The target was an immunoglobulin-like domain-containing protein from Clostridium.

Target sequence: MSNVPEKEAPVISGVKDVNLNINDKFNPLDGVSASDKTDGDLTSKIKVTGTVDTSKAGTYKLTYEVSNSKGVKTTKTCTVTVGTPAQNDTYDPSKVYNGGDKVVYNGKQYLCKWWVQGQAPGTTDAWQAL

Starting antibody Fv, numbered sequentially along each chain: VH: QVQLQQSRAELARPGASVKMSCKASGYSFISGPIQWVKQRPGQALEWIGYIFPLIDEVKNNQKFKDKATLTADKSSSTAYMQLSSLTSDDSAVYYCARLENGNVYWGQGTTLTVSS VL: DIVLTQSPAILSVTPGDSVSLSCRASQSVLNSLHWYQQRSHESPRLLITYATTLISGIPSRFSGNGSGTDFTLNINSVETEDFGMYFCQQMGKSPFTFGGGTKLEIK

Backbone model:
């Protein structure tokens, strides 16, 4: 009847594709956990292969794997894109920005604190330099 | 829908402190500032300051720097304003207001009466 | 601090009249000027953001114009629900000051 230990494999949660700006801080294990029905919490056992150089634009692959005590392995992959300013849109004076939005203006990054309509970074307290 | 529920009216004596609350619902609490505004009877609105939970930023009007202390509790989605060293000039309606999605959403106001 | 001067202080009109309310800033706020309505015993309500942008749900008889230091709120054909206080606020530079208000009252 049932012949596969479908519930014996560990589960890795929180692995997803990530978009970063140049020099963003990045920890590949942030928000990532693992559990197993038999062994419980396996988060400390996760092995990550691949590296991300946040100082260089490009696409990087990370592989997460974990094994339970029975040798059953689970693997997840994600893509980390270290983007140029194109990941944060260049400031567009015709666009309405809302709190949480990020832009590039004159080579610097800014966070929008409340909606902005036609006010450039540096001319209003609504923009926070990053 | 965005809602701000302010704490009930306060009666206080000169020299005391009070702490008012502004509980937010219907939106992401941390993603925008909560500003505080004073209005004495028959008078204009006065900007006290704001707190922006996303980046833990507080901006104060210098006029209120030693009068008003702004804090927030992210887990309960509640902003607070403490007014210290109360005088009769502190008697007013106090509003909280959320800056969100191209609009400003106001609480119903908390009336403070300071009398001896 | 940027001072916002509203005029007139009181404007007495009959329903159906068209009116203009002035807000003048002591220094340029570019377009970071916002208009509020406050009816008696109510919280303020945002009408106009960034000098000219009408807030969703506000009647089209309200409009705003101006930039820099001189701003106007227009009400075309005042209705009875429009009576109350009107305030401008600048949000360009902290502290985000308000004007003294204009009371719109029935003649």
């Amino acid at each position: 009847m049932s012949n596969v230990p479908e519930k014996e494999a560990p589960v890795i949660s929180g692995v997803k594709d990530v978009n970063l700006n140049i020099n963003d801080k990045f920890n590949p294990l942030d928000g990532v956990s693992a559990s197993d029905k038999t062994d419980g919490d396996l988060t400390s056992k996760i092995k990550v292969t691949g590296t991300v150089d946040t100082s260089k634009a490009g696409t990087y692959k990370l592989t997460y794997e974990v094994s339970n005590s029975k040798g059953v392995k689970t693997t997840k992959t994600c893509t980390v894109t270290v983007g140029t300013p194109a990941q944060n849109d260049t400031y567009d004076p015709s666009k309405v920005y809302n709190g949480g939005d990020k832009v590039v203006y004159n080579g610097k990054q800014y966070l929008c604190k409340w909606w902005v309509q036609g006010q450039a970074p540096g001319t209003t307290d609504a923009w926070q330099a990053l | 829908q965005v809602q701000l529920q302010q704490s009930r009216a306060e009666l206080a004596r000169p020299g005391a402190s009070v702490k008012m609350s502004c509980k937010a619902s219907g939106y992401s609490f941390i993603s925008g500032p909560i500003q505080w505004v004073k209005q004495r009877p028959g008078q204009a609105l006065e900007w006290i300051g704001y707190i922006f939970p996303l980046i833990d930023e507080v901006k104060n009007n210098q006029k209120f720097k030693d009068k008003a202390t702004l804090t927030a509790d992210k887990s309960s989605s509640t902003a607070y304003m403490q007014l210290s060293s109360l005088t009769s000039d502190d008697s007013a309606v106090y509003y909280c207001a959320r800056l969100e999605n191209g609009n400003v959403y106001w609480g119903q106001g908390t009336t403070l009466t300071v009398s001896s | 601090d940027i001072v916002l001067t509203q005029s007139p202080a009181i404007l007495s009109v009959t329903p159906g009249d068209s009116v203009s309310l002035s807000c003048r800033a002591s220094q340029s706020v570019l377009n970071s000027l916002h208009w509020y309505q406050q009816r008696s015993h109510e919280s303020p309500r945002l009408l106009i953001t960034y000098a000219t942008t009408l807030i969703s749900g506000i009647p089209s008889r309200f409009s705003g114009n101006g930039s820099g230091t001189d701003f106007t709120l227009n009400i075309n054909s005042v209705e009875t629900e429009d009576f109350g206080m009107y305030f401008c606020q600048q949000m360009g530079k902290s502290p985000f000051t308000f004007g003294g208000g204009t009371k719109l009252e029935i003649k």

All structures and binding effects described here were computed, and none was measured.

## Mutant 1: VH P33V and N101S

Relative to the starting design, which served as the first reference, VH P33V with VH N101S was not predicted to alter the association with the target. In CDR-H1, valine lay against the target's Lys113 and Trp114 as proline had. In CDR-H3, serine only grazed the target's Asn98, like the asparagine before it. VH Ile55 gained contact with the target's Gln128, while VL Tyr50 stopped packing against its Gln119. Both new side chains seemed to repeat the work of the old ones, and neither was kept.

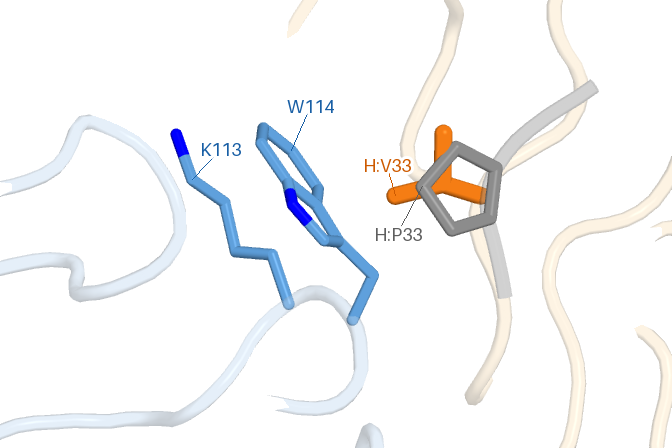
VH P33V beside the target's Lys113 and Trp114, with the old side chain in gray, the new one in orange and target residues in blue. Here and below, any dashes link polar atoms that lie close in one sampled model; some don't hold up in repeat predictions, and the text doesn't count them.

## Mutant 2: VH V104I

Our model estimated that VH V104I did not change binding. This CDR-H3 position rested against the target's Trp115 with either side chain, although VL Tyr50 again lost its packing on the target's Gln119. Valine and isoleucine are both branched and nonpolar, and the extra carbon apparently added little against the indole ring. The reference stayed as it was.

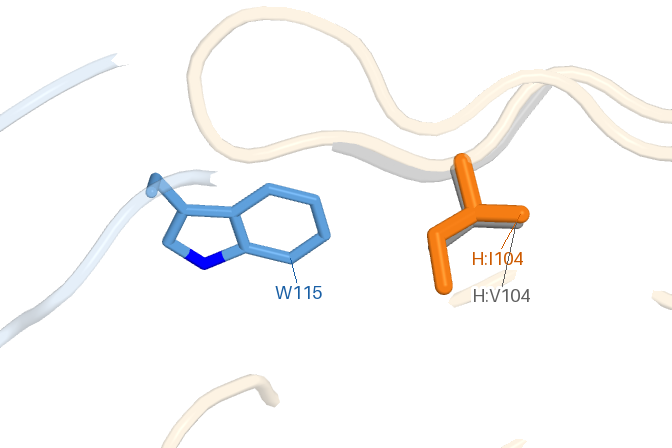
VH V104I with the target's Trp115.

## Mutant 3: VL Y50V

VL Y50V tended to worsen predicted binding. The CDR-L2 tyrosine had lain along the target's Trp115, Val116, Gln117 and Gln119 and hydrogen-bonded to the Trp115 backbone. Valine reached only Trp115. Other contacts went too: VH Val104 packing and a VL Thr49 hydrogen bond at the target's Trp115, and a VL Thr53 hydrogen bond at its Gln117. A short aliphatic group probably could not stand in for a broad ring with a polar tip, so tyrosine was retained.

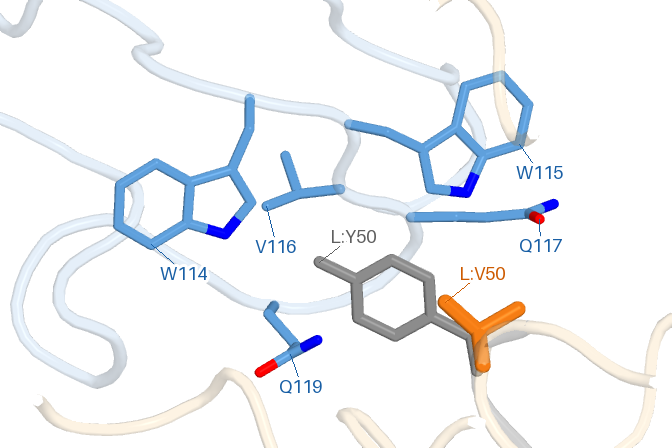
VL Y50V with the target's Trp114, Trp115, Val116, Gln117 and Gln119.

## Mutant 4: VH F52Y and VL Y50R

With VH F52Y and VL Y50R, the modelled association seemed to deteriorate. Tyrosine at VH 52, in CDR-H2, kept phenylalanine's contact with the target's Lys113 and added Leu111. Arginine at VL 50 touched the target's Val96 and Trp115 but gave up the backbone hydrogen bond and the packing along Val116, Gln117 and Gln119.

Elsewhere, the VH Gly102 backbone bonded to the target's Asn98 and VL His34 met its Trp115, while VH Pro33 left its Trp114 and VL Thr53 its Gln117. Given mutant 3, losing VL Tyr50 was the likelier cause, though the two replacements were not separated. Both were dropped.

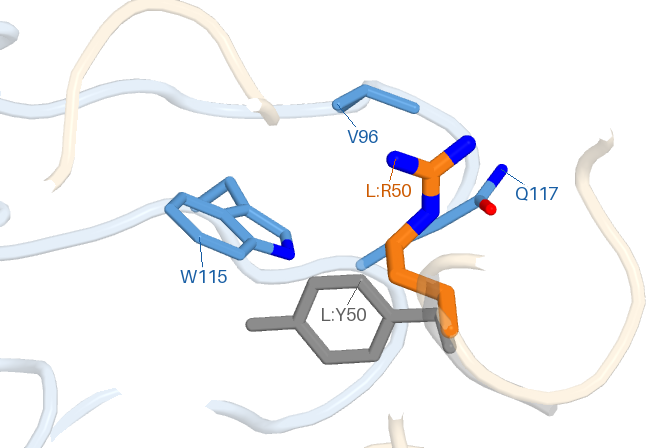
VL Y50R with the target's Val96, Trp115 and Gln117, the old binder laid onto the new pose.

## Mutant 5: VH S31F

Compared with the reference, VH S31F was predicted to strengthen the association. The CDR-H1 serine had only brushed the target's Gly99, and phenylalanine made similarly faint contact with Gly99, Gly100 and Lys113. Meanwhile VL Leu30 lost its packing on the target's Gln119, and VL Asn31 its hydrogen bond to the Gln117 backbone. Glycines leave backbone exposed that a flat ring might cover, but contacts this light did not really explain the gain. This mutant became the reference.

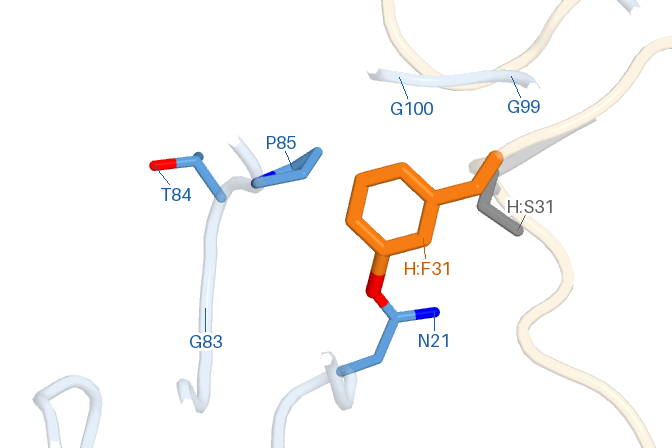
VH S31F with target residues including Gly99 and Gly100, the old binder laid onto the new pose.

## Mutant 6: VL M91Q

By our model's estimate, VL M91Q diminished binding. Glutamine in CDR-L3 still lay against the target's Trp114, as methionine had, but the binder shifted. VH Val104 and VL Thr49 lost their contacts with the target's Trp115, and VL Tyr50 no longer packed on its Gln117, although VL Ser32 gained a hydrogen bond to its Gln119. A polar amide may have suited this aromatic surface less well than methionine's flexible, nonpolar chain. Methionine stayed.

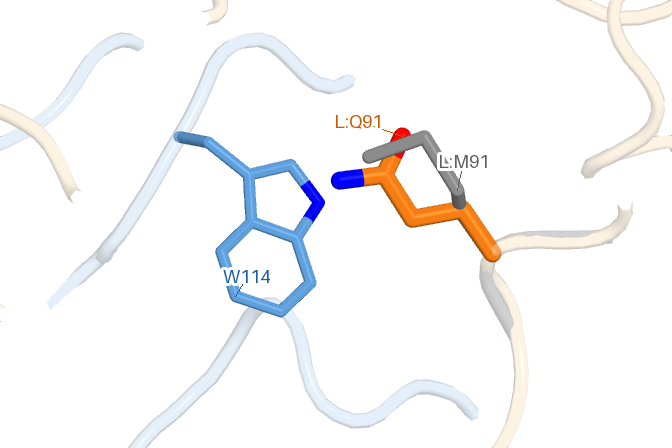
VL M91Q with the target's Trp114, the old binder laid onto the new pose.

## Mutant 7: VH N101G

VH N101G tended to leave computed binding alone. Asparagine and glycine each made only glancing contact with the target's Asn98. VH Ile55 picked up the target's Gln128, VL Ser32 bonded to its Gln119, and VH Lys59 no longer sat near the like-charged target Lys113. Together with the serine in mutant 1, this suggested that the side chain at VH 101 contributed little. The replacement was not carried forward.

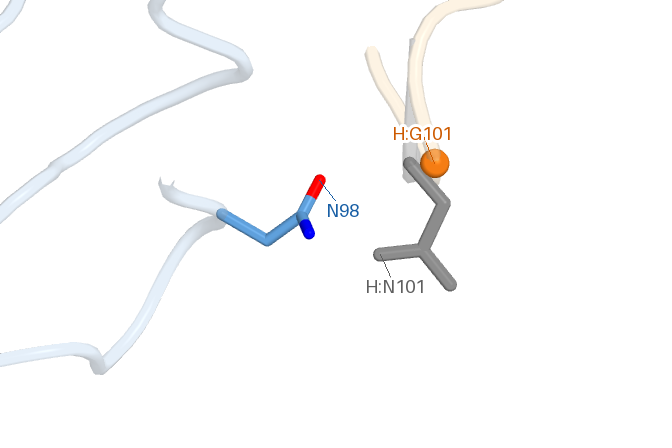
VH N101G near the target's Asn98, the old binder laid onto the new pose.

## Mutant 8: VL N31T

With VL N31T, the predicted association seemed to hold. Threonine in CDR-L1 took over asparagine's hydrogen bond to the target's Gln119. The pose moved, and that glutamine also gained packing from VL Leu30 and a hydrogen bond from VL Ser32. A hydroxyl appeared to serve about as well as an amide here, and the reference was unchanged.

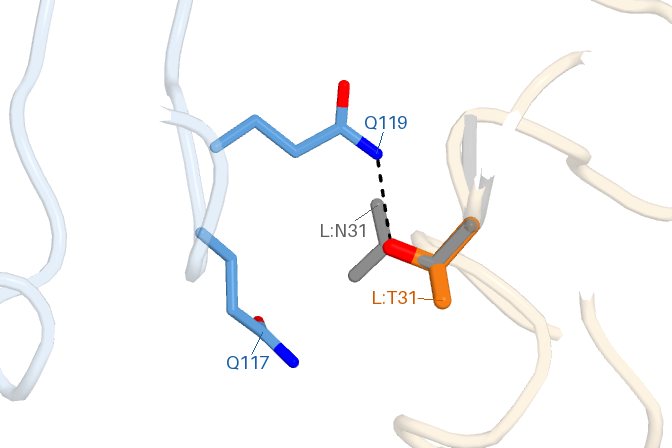
VL N31T with the target's Gln117 and Gln119, the old binder laid onto the new pose.

## Mutant 9: VH L99I

Relative to the reference, VH L99I weakened the modelled association. Both isomers packed from CDR-H3 against the target's Trp114 and Trp115. VH Ser28 and VH Phe29 made new contacts with the target's Gly14 and Gly31, respectively, outside the main site, and VH Lys59 no longer lay near its Lys113. These changes did not clearly account for the decline. Branching closer to the backbone may have fitted the tryptophan pair less well, and leucine was kept.

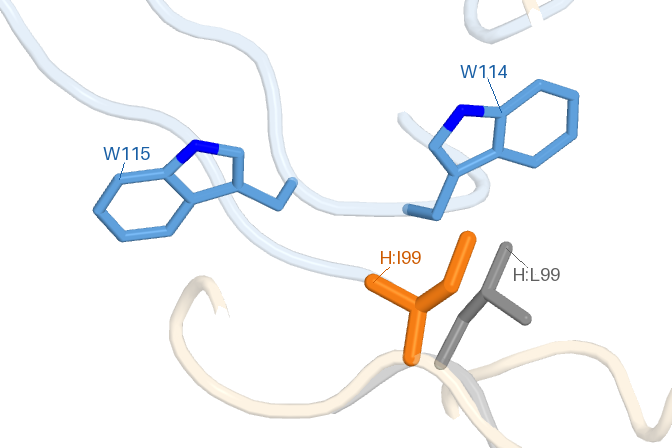
VH L99I with the target's Trp114 and Trp115, the old binder laid onto the new pose.

## Mutant 10: VH G102P

Our model put binding with VH G102P at about the reference level. This CDR-H3 glycine had skimmed the target's Asn98 and Trp115, and proline skimmed only Trp115. In a shifted pose, neighbouring VH Asn101 packed against both residues and hydrogen-bonded to Asn98. VL Thr49 lost its bond to the target's Trp115, and VH Lys59 drew away from its Lys113. The loop seemed to tolerate a rigid residue by trading contacts, and proline was not adopted.

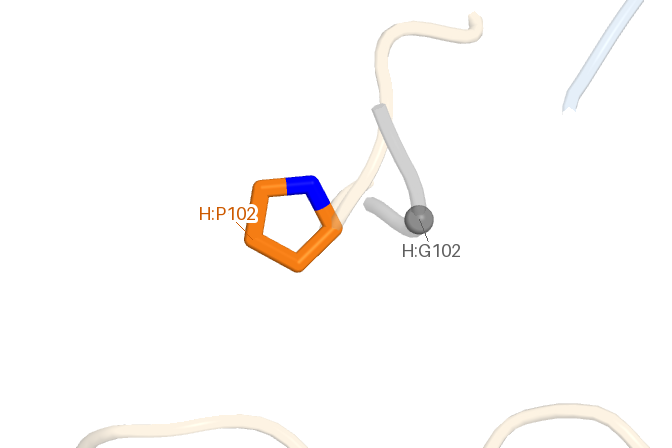
VH G102P, the old binder laid onto the new pose, with no target residue close enough to be drawn.

## Mutant 11: VL G92L and S94T

The pairing of VL G92L and VL S94T tended to improve predicted binding. Both CDR-L3 positions had held the target's Asp125 through their backbones, and those hydrogen bonds survived. VL Leu92 added packing and a backbone hydrogen bond at the target's Thr124, while VL Thr94 added a side-chain hydrogen bond to Asp125.

The pose shifted as well. VL Met91 exchanged packing on the target's Trp114 for a backbone hydrogen bond to it and packing on Trp115. VL Lys93 replaced VL Phe96 against the target's Asp125, and VH Lys59 moved away from its Lys113. A fuller fit along the Thr124–Asp125 loop plausibly explained the gain, though neither replacement could be credited alone. Both joined VH S31F in the new reference.

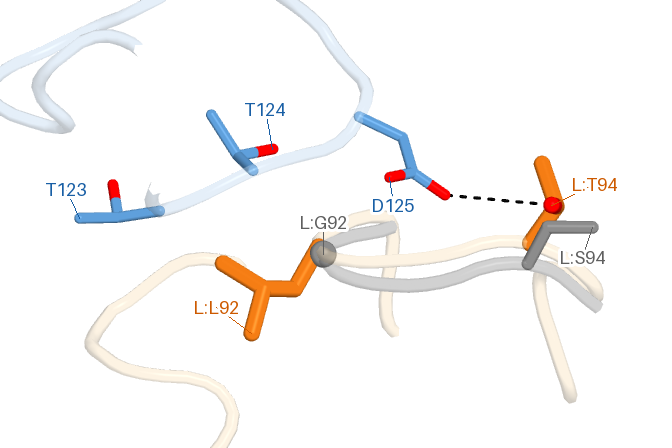
VL G92L and S94T with the target's Thr123, Thr124 and Asp125, the old binder laid onto the new pose.

## Mutant 12: VL N31D

With VL N31D, the computed association appeared steady. In the current reference, asparagine bonded to both the target's Gln119 and its Gln117 backbone. Aspartate, which lacks the amide's donor group, kept only the Gln119 bond, and VL Leu30 packed against that glutamine as the pose moved. As with threonine, a small polar partner for Gln119 seemed sufficient. Asparagine remained.

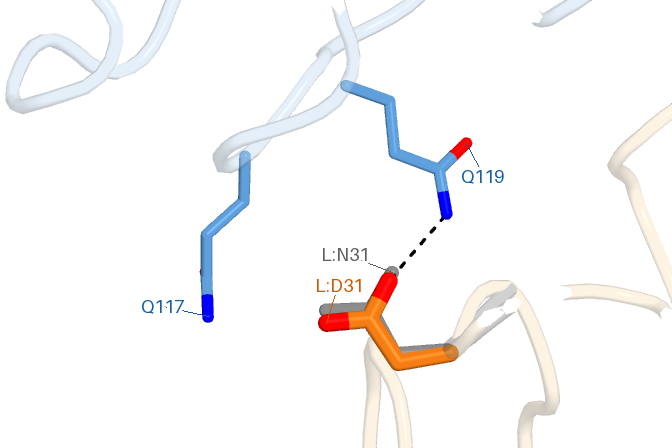
VL N31D with the target's Gln117 and Gln119, the old binder laid onto the new pose.

## Mutant 13: VL L92R

Against the reference, VL L92R was not expected to alter the association. Arginine preserved leucine's packing on the target's Thr124 and the backbone bonds to Thr124 and Asp125, and it added a hydrogen bond to the Thr123 backbone. VH Phe31 settled on the target's Gly100, while VL Lys93 left its Asp125. Arginine's aliphatic stem could presumably do leucine's job, but the extra bond brought no net benefit, so leucine stayed.

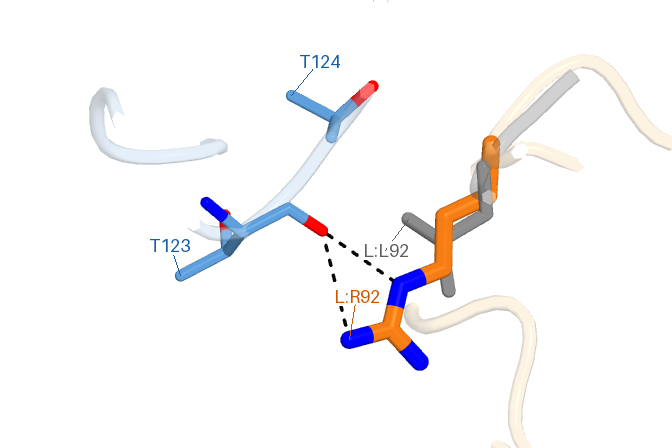
VL L92R with the target's Thr123 and Thr124.

## Mutant 14: VH E100S

Our model estimated no real change in binding from VH E100S. Glutamate and serine at this CDR-H3 position each had only marginal contact with the target's Trp115, and the sole gain was VH Phe31 packing on its Gly100. With no salt bridge to the target at stake, the charge seemed dispensable. The reference was retained.

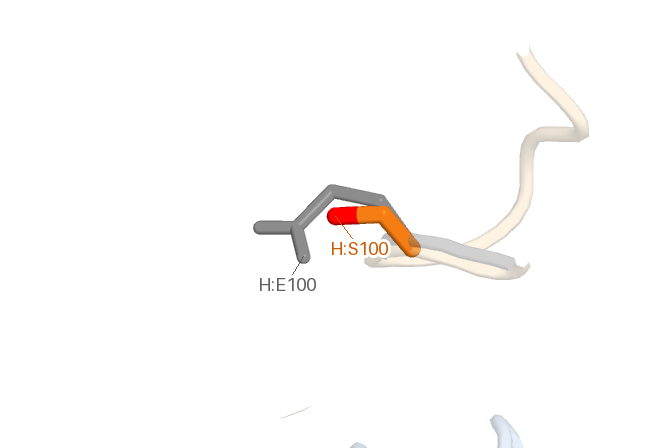
VH E100S, the old binder laid onto the new pose, with no target residue near enough to be drawn.

## Mutant 15: VH P33V and G102R

Taken together, VH P33V and VH G102R tended to worsen modelled binding. Valine kept proline's contact with the target's Lys113 but lost Trp114. Arginine packed on the target's Val96 and Trp115, where glycine had only grazed Asn98 and Trp115. The binder shifted, and VH Phe31 met the target's Gly100. Since valine had been tolerated in mutant 1, the long, charged arginine may have disturbed the fit, but it was not tested alone. Neither replacement was kept.

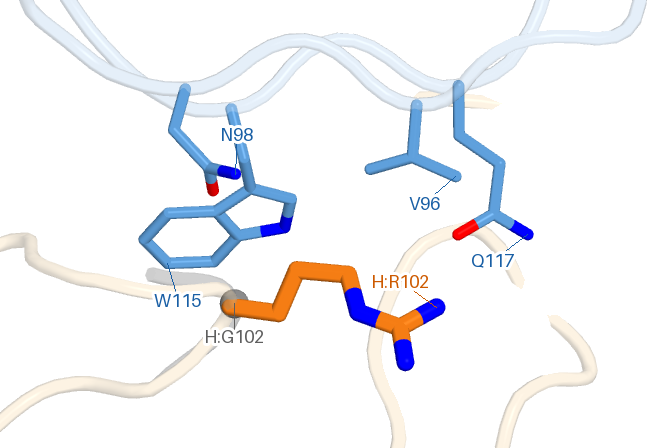
VH G102R with the target's Val96, Asn98, Trp115 and Gln117.

## Mutant 16: VH Y27R

With VH Y27R, the predicted association seemed unaffected. Neither tyrosine nor arginine at this CDR-H1 position made lasting contact with the target, and no contacts changed elsewhere. The site probably lay too far outside the interface for the change in chemistry to matter, and tyrosine was left in place.

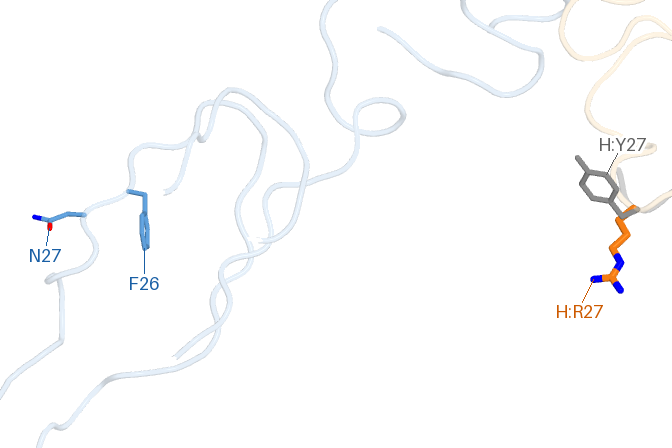
VH Y27R with the target's Phe26 and Asn27.

## Mutant 17: VH Y50R and G102E

Relative to the reference, VH Y50R with VH G102E was predicted to weaken the association. The CDR-H2 tyrosine had hydrogen-bonded to the target's Lys113 and packed on Trp114. Arginine lost both interactions and, although it formed a salt bridge with the target's Asp125, placed a positive charge beside Lys113. Glutamate at VH 102 packed on the target's Val96 and Trp115, much as arginine had in mutant 15.

VL Met91 lost its hold on both target tryptophans, VL Phe96 replaced VL Lys93 at the target's Asp125, and VH Phe31 packed on its Gly100. Charge repulsion, the missing ring and a longer residue at VH 102 could each have contributed. Both replacements were discarded.

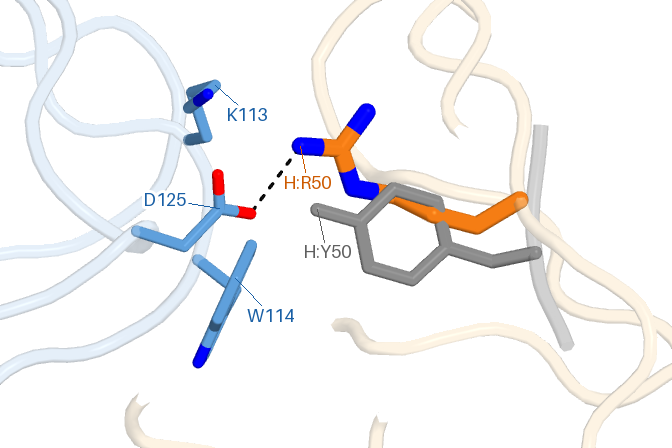
VH Y50R with the target's Lys113, Trp114 and Asp125.

## The final design

Mutant 11 was the best design overall, carrying VH S31F, VL G92L and VL S94T. Its predicted binding was far better than that of the starting design, and its interface was modelled with moderate confidence.

Final sequence: VH: QVQLQQSRAELARPGASVKMSCKASGYSFIFGPIQWVKQRPGQALEWIGYIFPLIDEVKNNQKFKDKATLTADKSSSTAYMQLSSLTSDDSAVYYCARLENGNVYWGQGTTLTVSS VL: DIVLTQSPAILSVTPGDSVSLSCRASQSVLNSLHWYQQRSHESPRLLITYATTLISGIPSRFSGNGSGTDFTLNINSVETEDFGMYFCQQMLKTPFTFGGGTKLEIK

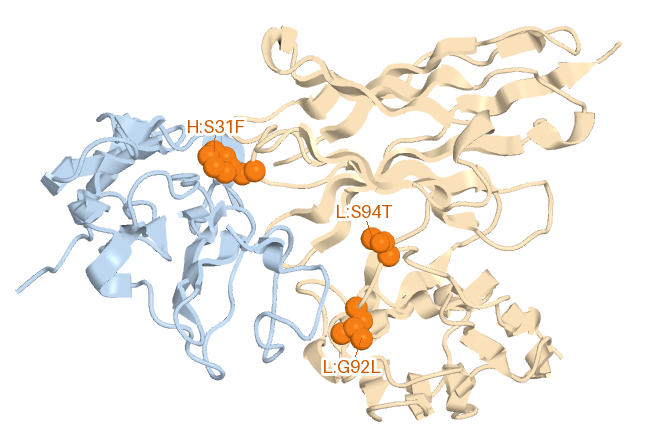
The final complex, with the target in pale blue, the binder in pale orange and side chains that differ from the start as orange spheres.

## What the predictions favored

The interface centred on the target's Trp114 and Trp115, where the predictions favored nonpolar side chains: leucine at VH 99, methionine at VL 91 and valine or isoleucine at VH 104, supported by VH Pro33 and VL Phe96. Tyrosine was preferred at VL 50, where it covered the target's loop from Trp115 to Gln119. VL Thr49, VL Thr53 and a small polar residue at VL 31 supplied hydrogen bonds along that stretch.

The target's Lys113 was met by the rings of VH Tyr50 and VH Phe52 and the negative charge of VH Glu57, with phenylalanine favored nearby at VH 31. At the target's Thr124 and Asp125, the models favored CDR-L3 backbone hydrogen bonds, with leucine or arginine at VL 92 combined with threonine at VL 94.

The predictions argued against replacing VL Tyr50 with valine or arginine, putting a polar amide at VL 91, or swapping VH Leu99 for isoleucine. Arginine at VH 50 and long, charged residues at VH 102 also looked unfavorable, though only in double mutants. The replacements tried at VH 27, 100 and 101 offered little either way.